Q: The target is a zeta toxin domain-containing protein from Sordariomycetes fungi, possibly just one domain of it: MATTKAAPLVWINGFPGSGKLTVAMAISTLHKAVIVLDNHKLIDPVEAQFPRTHPCYQHERQSYRQAVLEKYVCDTATNSRLVVFTDFQSNNDLGRNVASEYRDAAYRAG

The starting design is an 81-residue minibinder: MKKLRVEIGDDFPGIVDANIVLEDGEDSDEEIERKIKKAKKKLKKQAKKSRRDLVFFNVRASSPELAEAFAKIILEIVESA

Predicted structure:
């Protein structure tokens, strides 16, 4: 590898309509080798199989999120590229648990 | 027209990050540059602990121009880590 250090993982959190995807897309036009993973890319495949009222919905969301993190953050083929996620998490227990998944993936990659 | 607010890493317990918010406001160019340098220093300190630190950005970009300015600031910060 030409580099031994991955770029920081960027997590853009904000309310719906706050401009987070617009900011993420602007990053991708200004920088080479950016991967943008907006929150719908993590939600929609799960909702296609498990409605939000399904008792296993949150477990399936977590499993899919972990697979995405393994593929784009932890895989050595991709860990030198800037990965930008968008999200809408509140400062509560669920949101803090989700944020911890991103931090833990970044720590495992390092 | 711009205000950079830098909040050091406490929005999510257990996460080493810099929470950086760009919004409408009256920061001078010098104040923004100073705040960016502070964020860069924090990110560099955190990056020594892992290869990929989580950089948390709370977004309030009400226009395409503000969103582009925010994207440039984000890139300047993360590229210097």
């Amino acid at each position: 590898m030409a580099t031994t250090k991955a770029a920081p993982l960027v997590w853009i959190n904000g309310f719906p309509g706050s401009g987070k995807l617009t900011v993420a897309m602007a990053i991708s036009t200004l920088h080479k080798a950016v991967i943008v993973l907006d929150n719908h890319k993590l939600i929609d495949p799960v909702e296609a199989q498990f409605p939000r009222t399904h008792p296993c919905y949150q477990h399936e969301r977590q499993s899919y999120r972990q697979a995405v993190l393994e593929k784009y953050v932890c895989d050595t083929a991709t860990n030198s590229r800037l990965v930008v996620f968008t999200d809408f998490q509140s400062n509560n227990d669920l949101g803090r648990n989700v944020a911890s998944e991103y931090r833990d993936a970044a720590y495992r990659a390092g | 027209m711009k205000k950079l607010r830098v909040e050091i890493g406490d929005d999510f317990p257990g996460i080493v990050d810099a929470n950086i918010v760009l919004e409408d406001g009256e920061d001078s160019d010098e104040e923004i540059e100073r705040k960016i340098k502070k964020a860069k220093k924090k990110l560099k300190k955190q990056a020594k602990k892992s290869r990929r630190d989580l950089v948390f950005f709370n977004v309030r970009a009400s226009s395409p121009e503000l969103a582009e300015a925010f994207a440039k600031i984000i890139l300047e910060i993360v590229e210097s880590a």

Where do they meet?

A: The binder's third strand pairs with the target's strand from Leu9 to Asn13, and its second helix lies against the target's helix around Val23 and Ile27. All structures and binding effects here are computed, so they are presumably reasonable guesses but not measurements. Each variant is compared with its parent, the best design so far.

Q: Take glycine 14 to glutamine, valine 59 to tyrosine and alanine 61 to leucine. Loop residue Gly14 has no steady contact. Val59, on the strand, meets the target's Ile12, Gly19 and Lys20 and pairs with Asn13, while Ala61 makes a backbone hydrogen bond to Ser18. Is this variant predicted to hold on as well as before?

A: No, less well, and it has no reliable placement. Crowding by tyrosine or leucine is plausible, but no substitution is isolated.

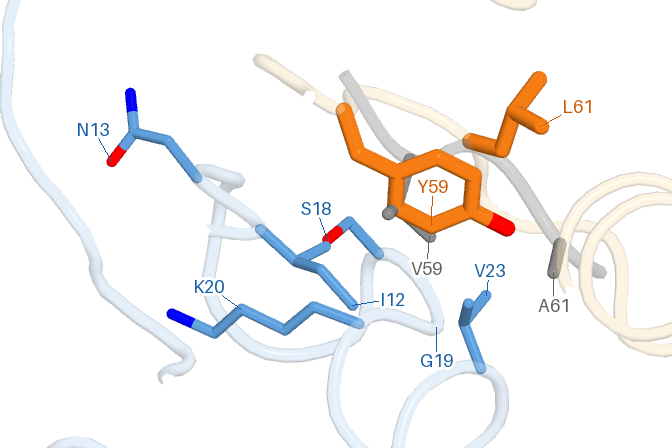
Valine 59 to tyrosine and alanine 61 to leucine near the target's Ile12 and Ser18, with old side chains gray, new ones orange and target residues blue. Throughout, dashed lines are the polar contacts of just the one model drawn; the description keeps to bonds found in a majority of the models.

Q: Would alanine 61 to glutamate, isoleucine 74 to methionine and leucine 75 to lysine disrupt binding? On the helix, Ile74 rests on the target's Val10 and Ile27, and Leu75 on Ile27, Leu30 and His31. Ala61 bonds to the target's Ser18.

A: Yes, predicted binding suffers, and the pose becomes uncertain. Lysine may suit that greasy patch poorly, though any of the three could be responsible.

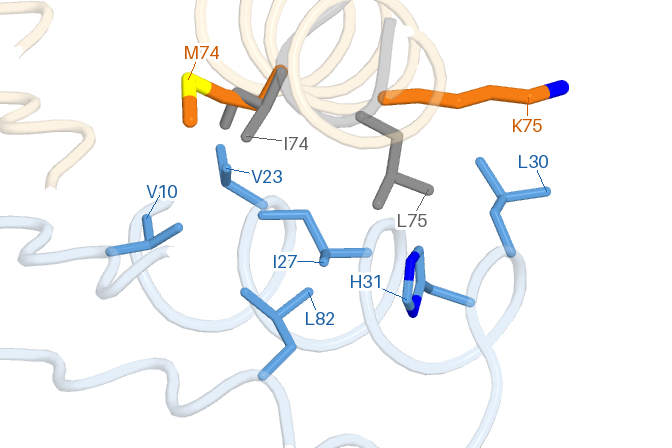
Isoleucine 74 to methionine and leucine 75 to lysine, with the target's Val10, Ile27 and Leu30.

Q: Tag isoleucine 74 to glutamine, alone at that contact with the target's Val10 and Ile27: better, worse or tie?

A: Worse, by prediction, with no dependable pose. A polar amide probably finds no hydrogen-bond partner among these hydrocarbon side chains.

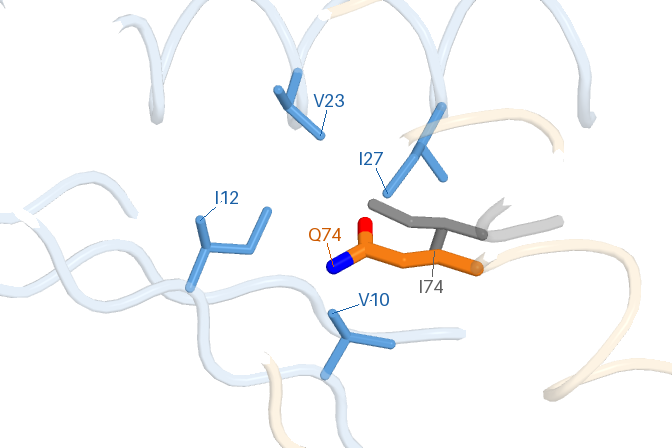
Isoleucine 74 to glutamine, with the target's Val10 and Ile27.

Q: Combine isoleucine 74 to methionine, leucine 75 to alanine and alanine 81 to serine. The first two cover the target's Ile27, and terminal Ala81 grazes its Lys5 and Pro8. Does the modelled hold survive?

A: No, it is far weaker, and the placement is unresolved. Alanine would strip away much of the leucine's hydrophobic surface, but the other substitutions may contribute.

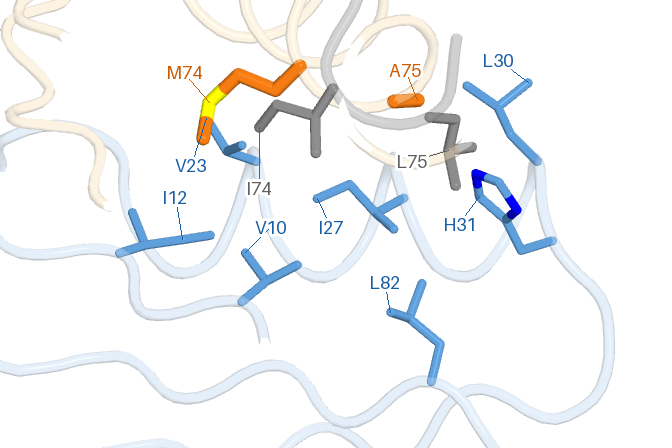
Leucine 75 to alanine and isoleucine 74 to methionine, with the target's Ile27, Leu30 and His31.

Q: Would isoleucine 74 to phenylalanine, again against the target's Val10 and Ile27, disrupt binding?

A: Yes, it is predicted to, leaving no trustworthy pose. Since both glutamine and a hydrophobic ring fare worse, the position seems to need isoleucine's shape as well as its greasiness.

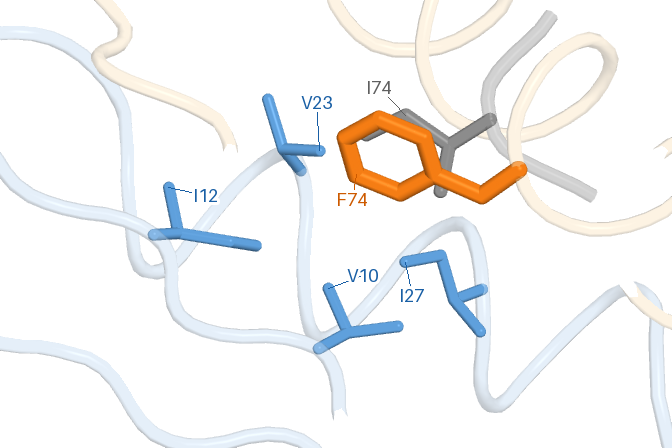
Isoleucine 74 to phenylalanine, with the target's Val10, Val23 and Ile27.

Q: Strand residue Arg60 only brushes the target's Phe15 and Ser18. How would you tag arginine 60 to threonine?

A: A predicted tie, so the parent stays. Threonine still skims the target's Ser18, and the long charged side chain apparently adds little.

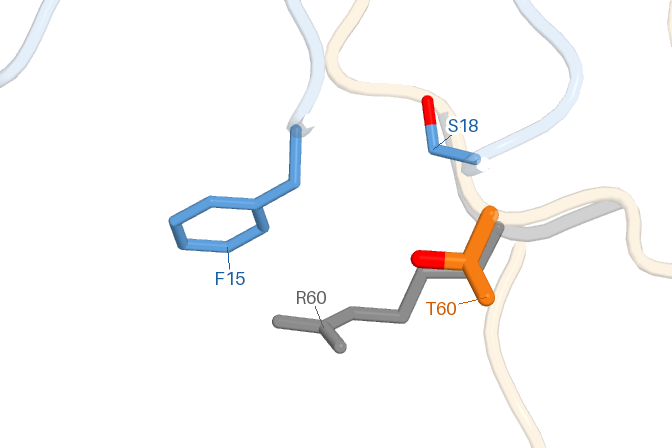
Arginine 60 to threonine, with the target's Phe15 and Ser18.

Q: Ala71, on the helix, nestles against the target's Ala26 and Ile27. With alanine 71 to lysine, does the binder hold on as well?

A: No, the computed hold is weaker and the pose unclear. Where two helices approach closely, a long side chain probably lacks room.

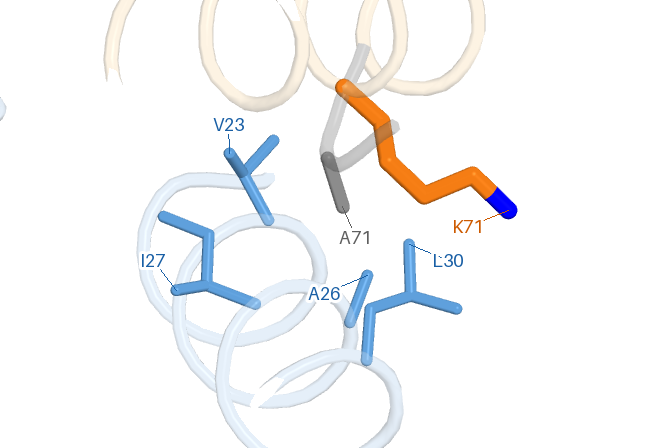
Alanine 71 to lysine, with the target's Ala26 and Ile27.

Q: Would aspartate 10 to asparagine with phenylalanine 56 to valine disrupt binding? Asp10 is in a loop without steady contact, and strand residue Phe56 leans on the target's Trp11 and Asn13.

A: No, predicted binding looks undisturbed, and the parent is retained. Asn10 likewise makes no lasting contact, while Val56 keeps only the target's Trp11. The ring seems dispensable, perhaps because valine suits strands well.

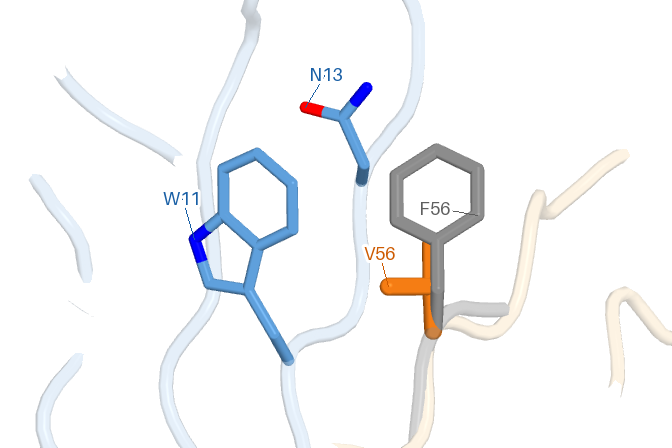
Phenylalanine 56 to valine, with the target's Trp11 and Asn13.

Q: Tag lysine 49 to valine, at a loop position just grazing the target's Tyr107.

A: Tie, as modelled, and it is not adopted. Valine loses that faint contact, which presumably matters little.

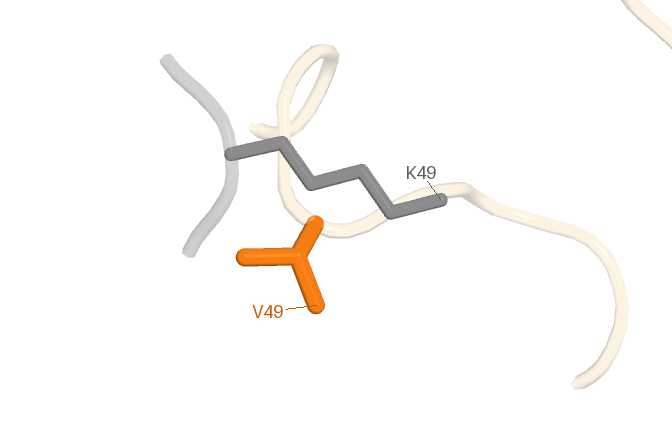
Lysine 49 to valine, with no target residue close enough to be drawn.

Q: Loop residue Arg51 rests on the target's Ala109 and hydrogen-bonds to its backbone, and Ala81 skims the target's Lys5 and Pro8. Does the hold persist with arginine 51 to glutamine and alanine 81 to glutamine?

A: Yes, about as well in the prediction, so the parent stands. Gln51 just reaches the target's Tyr107, Gln81 has no steady partner, and the binder's Val59 gains a backbone hydrogen bond to the target's Ser18. Arginine's bond looks expendable, or else is compensated.

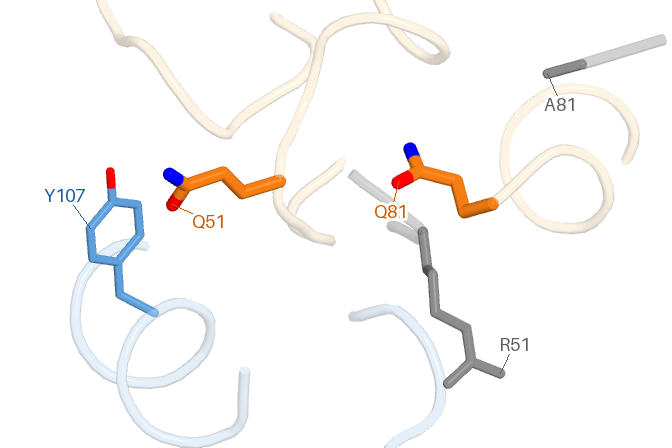
Arginine 51 to glutamine and alanine 81 to glutamine, with the target's Tyr107 and the old binder laid onto the new pose.

Q: Would alanine 71 to isoleucine, facing the target's Ala26 and Ile27, disrupt binding?

A: Yes, severely in the prediction, with no credible pose. Isoleucine is hydrophobic, so together with the lysine result this points to size as the likely problem.

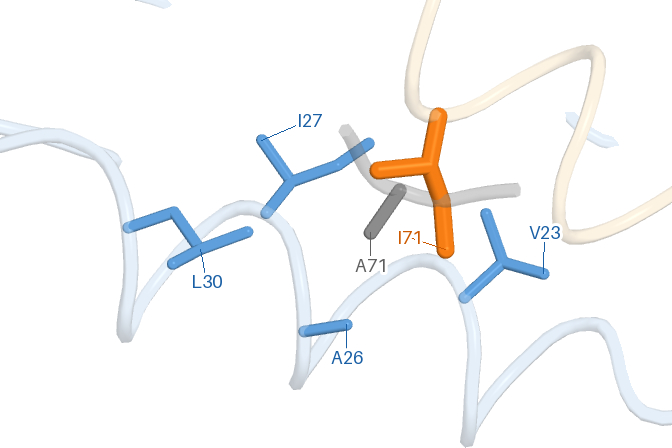
Alanine 71 to isoleucine, with the target's Val23, Ala26 and Ile27.

Q: Tag arginine 51 to histidine, alanine 71 to leucine and valine 78 to isoleucine. Arg51 meets the target's Ala109, Ala71 its Ala26 and Ile27, and Val78, late in the helix, its Pro8 and Leu82.

A: Far worse, by prediction, and no placement is convincing. Leucine fits the pattern of crowding at position 71, although it is not tested alone.

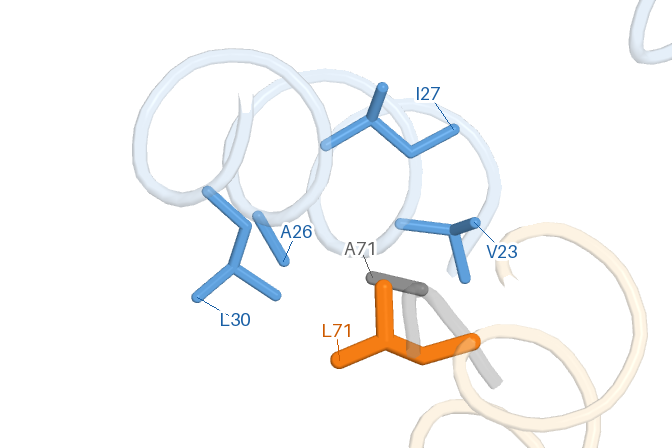
Alanine 71 to leucine, with the target's Ala26, Ile27 and Leu30.

Q: Consider aspartate 53 to asparagine, valine 55 to leucine and phenylalanine 56 to valine. Asp53, just before the strand, pairs its backbone with the target's Leu9, Val55 pairs with Leu9 and Trp11, and Phe56 touches Trp11 and Asn13. Does this variant hold on as well?

A: Yes, and it is predicted to hold even better, so it becomes the parent. The backbone pairing survives, Leu55 reaches the target's Pro8, and Val56 keeps Trp11. The binder's Arg52 adds a hydrogen bond to the target's Thr78. Val56 appears in an earlier tie, so leucine's reach or the removed charge may be what helps.

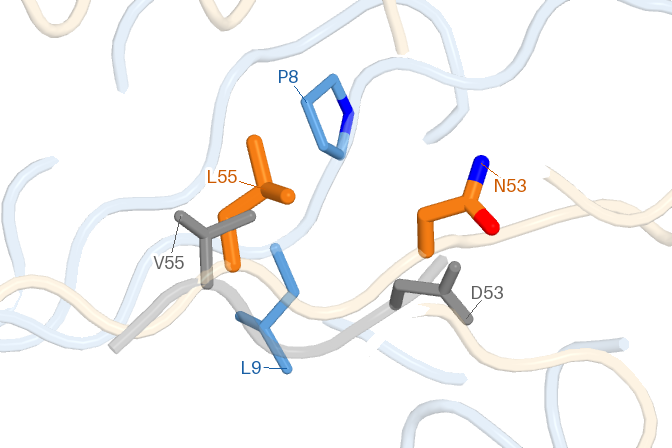
Valine 55 to leucine and aspartate 53 to asparagine, with the target's Pro8 and Leu9.

Q: Would leucine 54 to methionine, leucine 55 to arginine and alanine 67 to glycine disrupt binding? Leu54 sits against the target's Leu9, Tyr102 and Arg103, Leu55 against Pro8, and helix residue Ala67 against Thr22.

A: Yes, modelled binding weakens and the pose shifts. Met54 adds the target's Trp11, but Arg55 loses Pro8 while keeping its backbone pairing, and Gly67 only grazes Val23. Lost hydrophobic packing or a helix loosened by glycine could explain it.

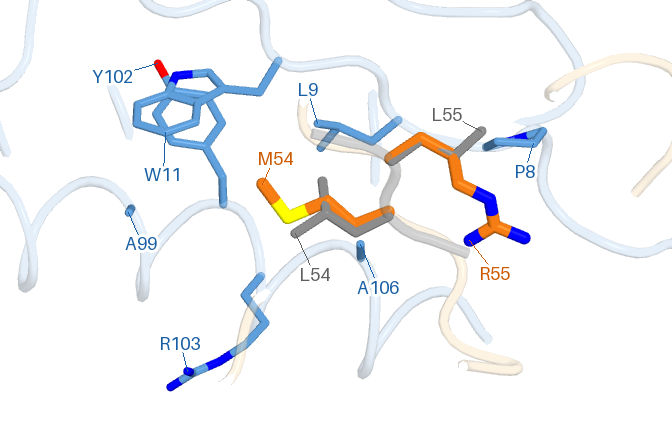
Leucine 54 to methionine and leucine 55 to arginine, with the target's Pro8, Leu9 and Trp11.

Q: Tag serine 50 to glycine. Ser50 lies in the loop before the strand, with no steady target contact.

A: Better, by prediction, making it the new parent. Gly50 merely brushes the target's Gly110, and the binder's Arg51 loses its bond to the target's Ala109. Farther off, the binder's Phe12 leaves the target's Arg103 for Trp11, Gln89 and Ser90. Glycine's backbone freedom may let the binder settle differently, though the local contacts do not explain the gain.

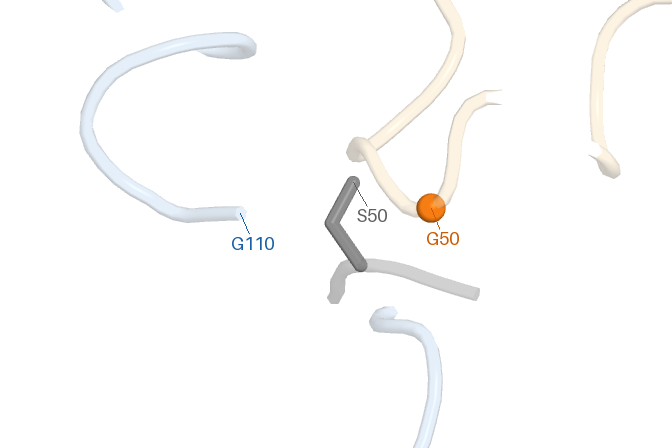
Serine 50 to glycine, with the target's Gly110.

Q: Val56 touches the target's Trp11, and helix residue Lys72 grazes its Leu30. With valine 56 to methionine and lysine 72 to valine, is the hold as good?

A: No, it is expected to be weaker. Val72 still grazes the target's Leu30, and Met56 adds Ala99 and Arg103. The binder's Asp17 even gains a salt bridge to that arginine, but its Phe12 gives up the target's Trp11, Gln89 and Ser90. Methionine may displace the ring, or valine may weaken the helix.

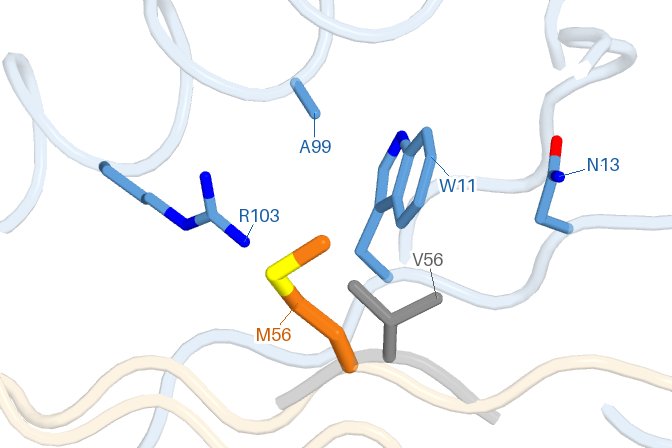
Valine 56 to methionine, with the target's Trp11, Ala99 and Arg103.

Q: Would phenylalanine 57 to tyrosine disrupt binding? This strand residue lies on the target's Val10 and pairs with the backbone of Trp11 and Asn13.

A: Yes, the predicted loss is large, and the binder shifts. Tyr57 touches the target's Trp11 but loses Val10 and both pairings, while the binder's Phe12 again leaves its site. The added hydroxyl probably cannot fit in this nonpolar space, pushing the strand out of register.

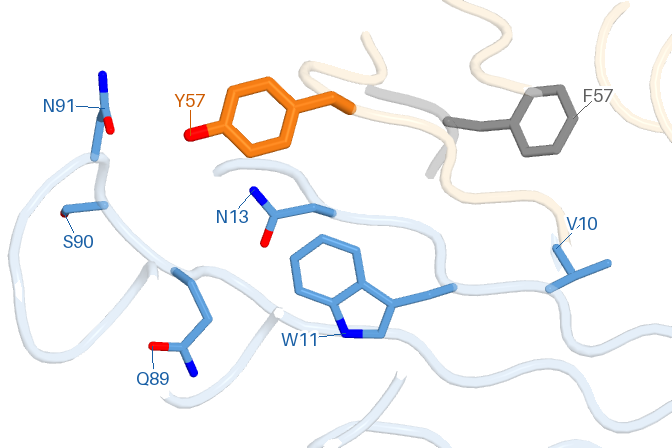
Phenylalanine 57 to tyrosine, with the target's Val10, Trp11 and Asn13.

Q: Tag valine 16 to alanine with valine 59 to isoleucine. Loop residue Val16 has no steady contact, while Val59 touches the target's Ile12 and Lys20 and pairs with Asn13.

A: Better, as computed, and both pass into the parent. Ala16 stays out of contact, and Ile59 keeps the target's Ile12 and Asn13, trading Lys20 for Ser18. The binder's Asp11 gains a hydrogen bond to the target's Asn91, though its Ala61 loses the bond to Ser18. Isoleucine may fill the space better, or alanine may let the loop resettle.

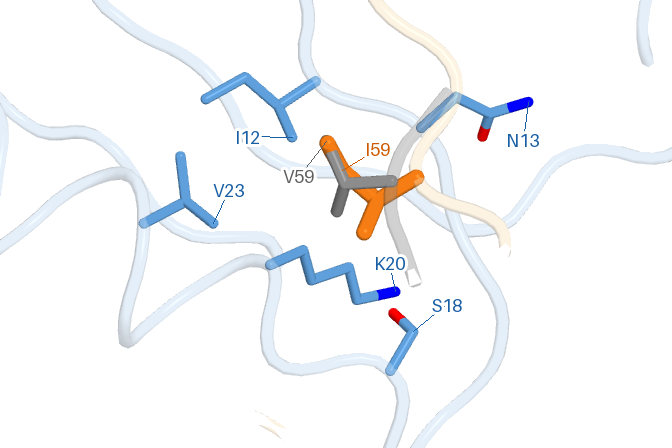
Valine 59 to isoleucine, with the target's Ile12, Asn13 and Ser18.

Q: Does the hold survive aspartate 11 to asparagine with lysine 40 to isoleucine? Loop residue Asp11 touches and hydrogen-bonds to the target's Asn91, while Lys40, in the first helix, has no steady contact.

A: It is predicted to weaken, so the parent stays. Asn11 only skims the target's Asn91, and the binder's Phe12 loses its backbone bond to that residue. Aspartate's stronger hydrogen-bond acceptor may anchor the loop, though Ile40, still out of contact, could act indirectly.

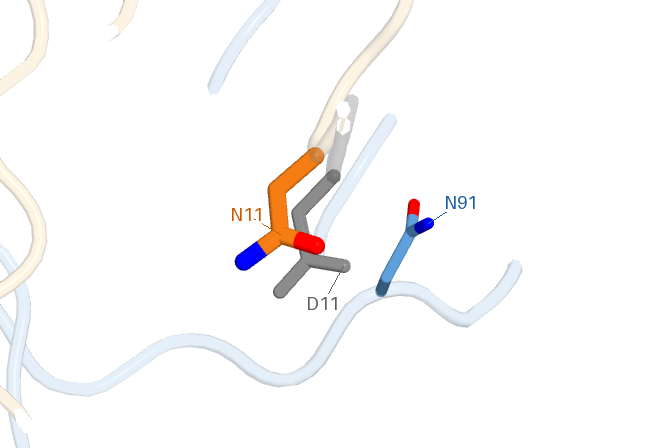
Aspartate 11 to asparagine, with the target's Asn91.

Q: Which design comes out best?

A: That parent, carrying Ala16, Gly50, Asn53, Leu55, Val56 and Ile59. It is predicted to bind far better than the start, with a confidently modelled interface.

Its sequence is: MKKLRVEIGDDFPGIADANIVLEDGEDSDEEIERKIKKAKKKLKKQAKKGRRNLLVFNIRASSPELAEAFAKIILEIVESA

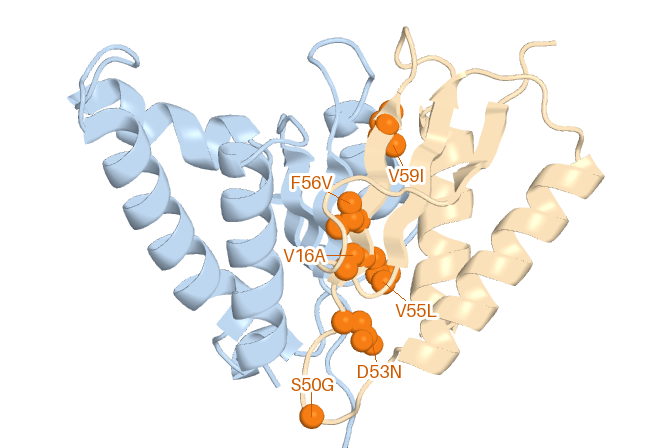
The final complex, with the target pale blue, the binder pale orange and side chains that differ from the start as orange spheres.

Q: What does this target want from a binder?

A: The predictions favor a strand paired with the target's Leu9 to Asn13 and lined with hydrophobic side chains: leucines at binder positions 54 and 55, valine at 56, phenylalanine at 57 and isoleucine at 59. On the helix, they favor a small Ala71 with aliphatic Ile74 and Leu75 around the target's Ile27.

In the binder's loops, they favor flexible Gly50, Phe12 against the target's Trp11, Gln89 and Ser90, and probably Asp11 at its Asn91. The binder's Arg52 hydrogen-bonds to the target's backbone but is never varied, while positions 49, 51 and 60 look tolerant. The predictions argue against bulk at 71, an amide or ring at 74, and a hydroxyl on the ring at 57.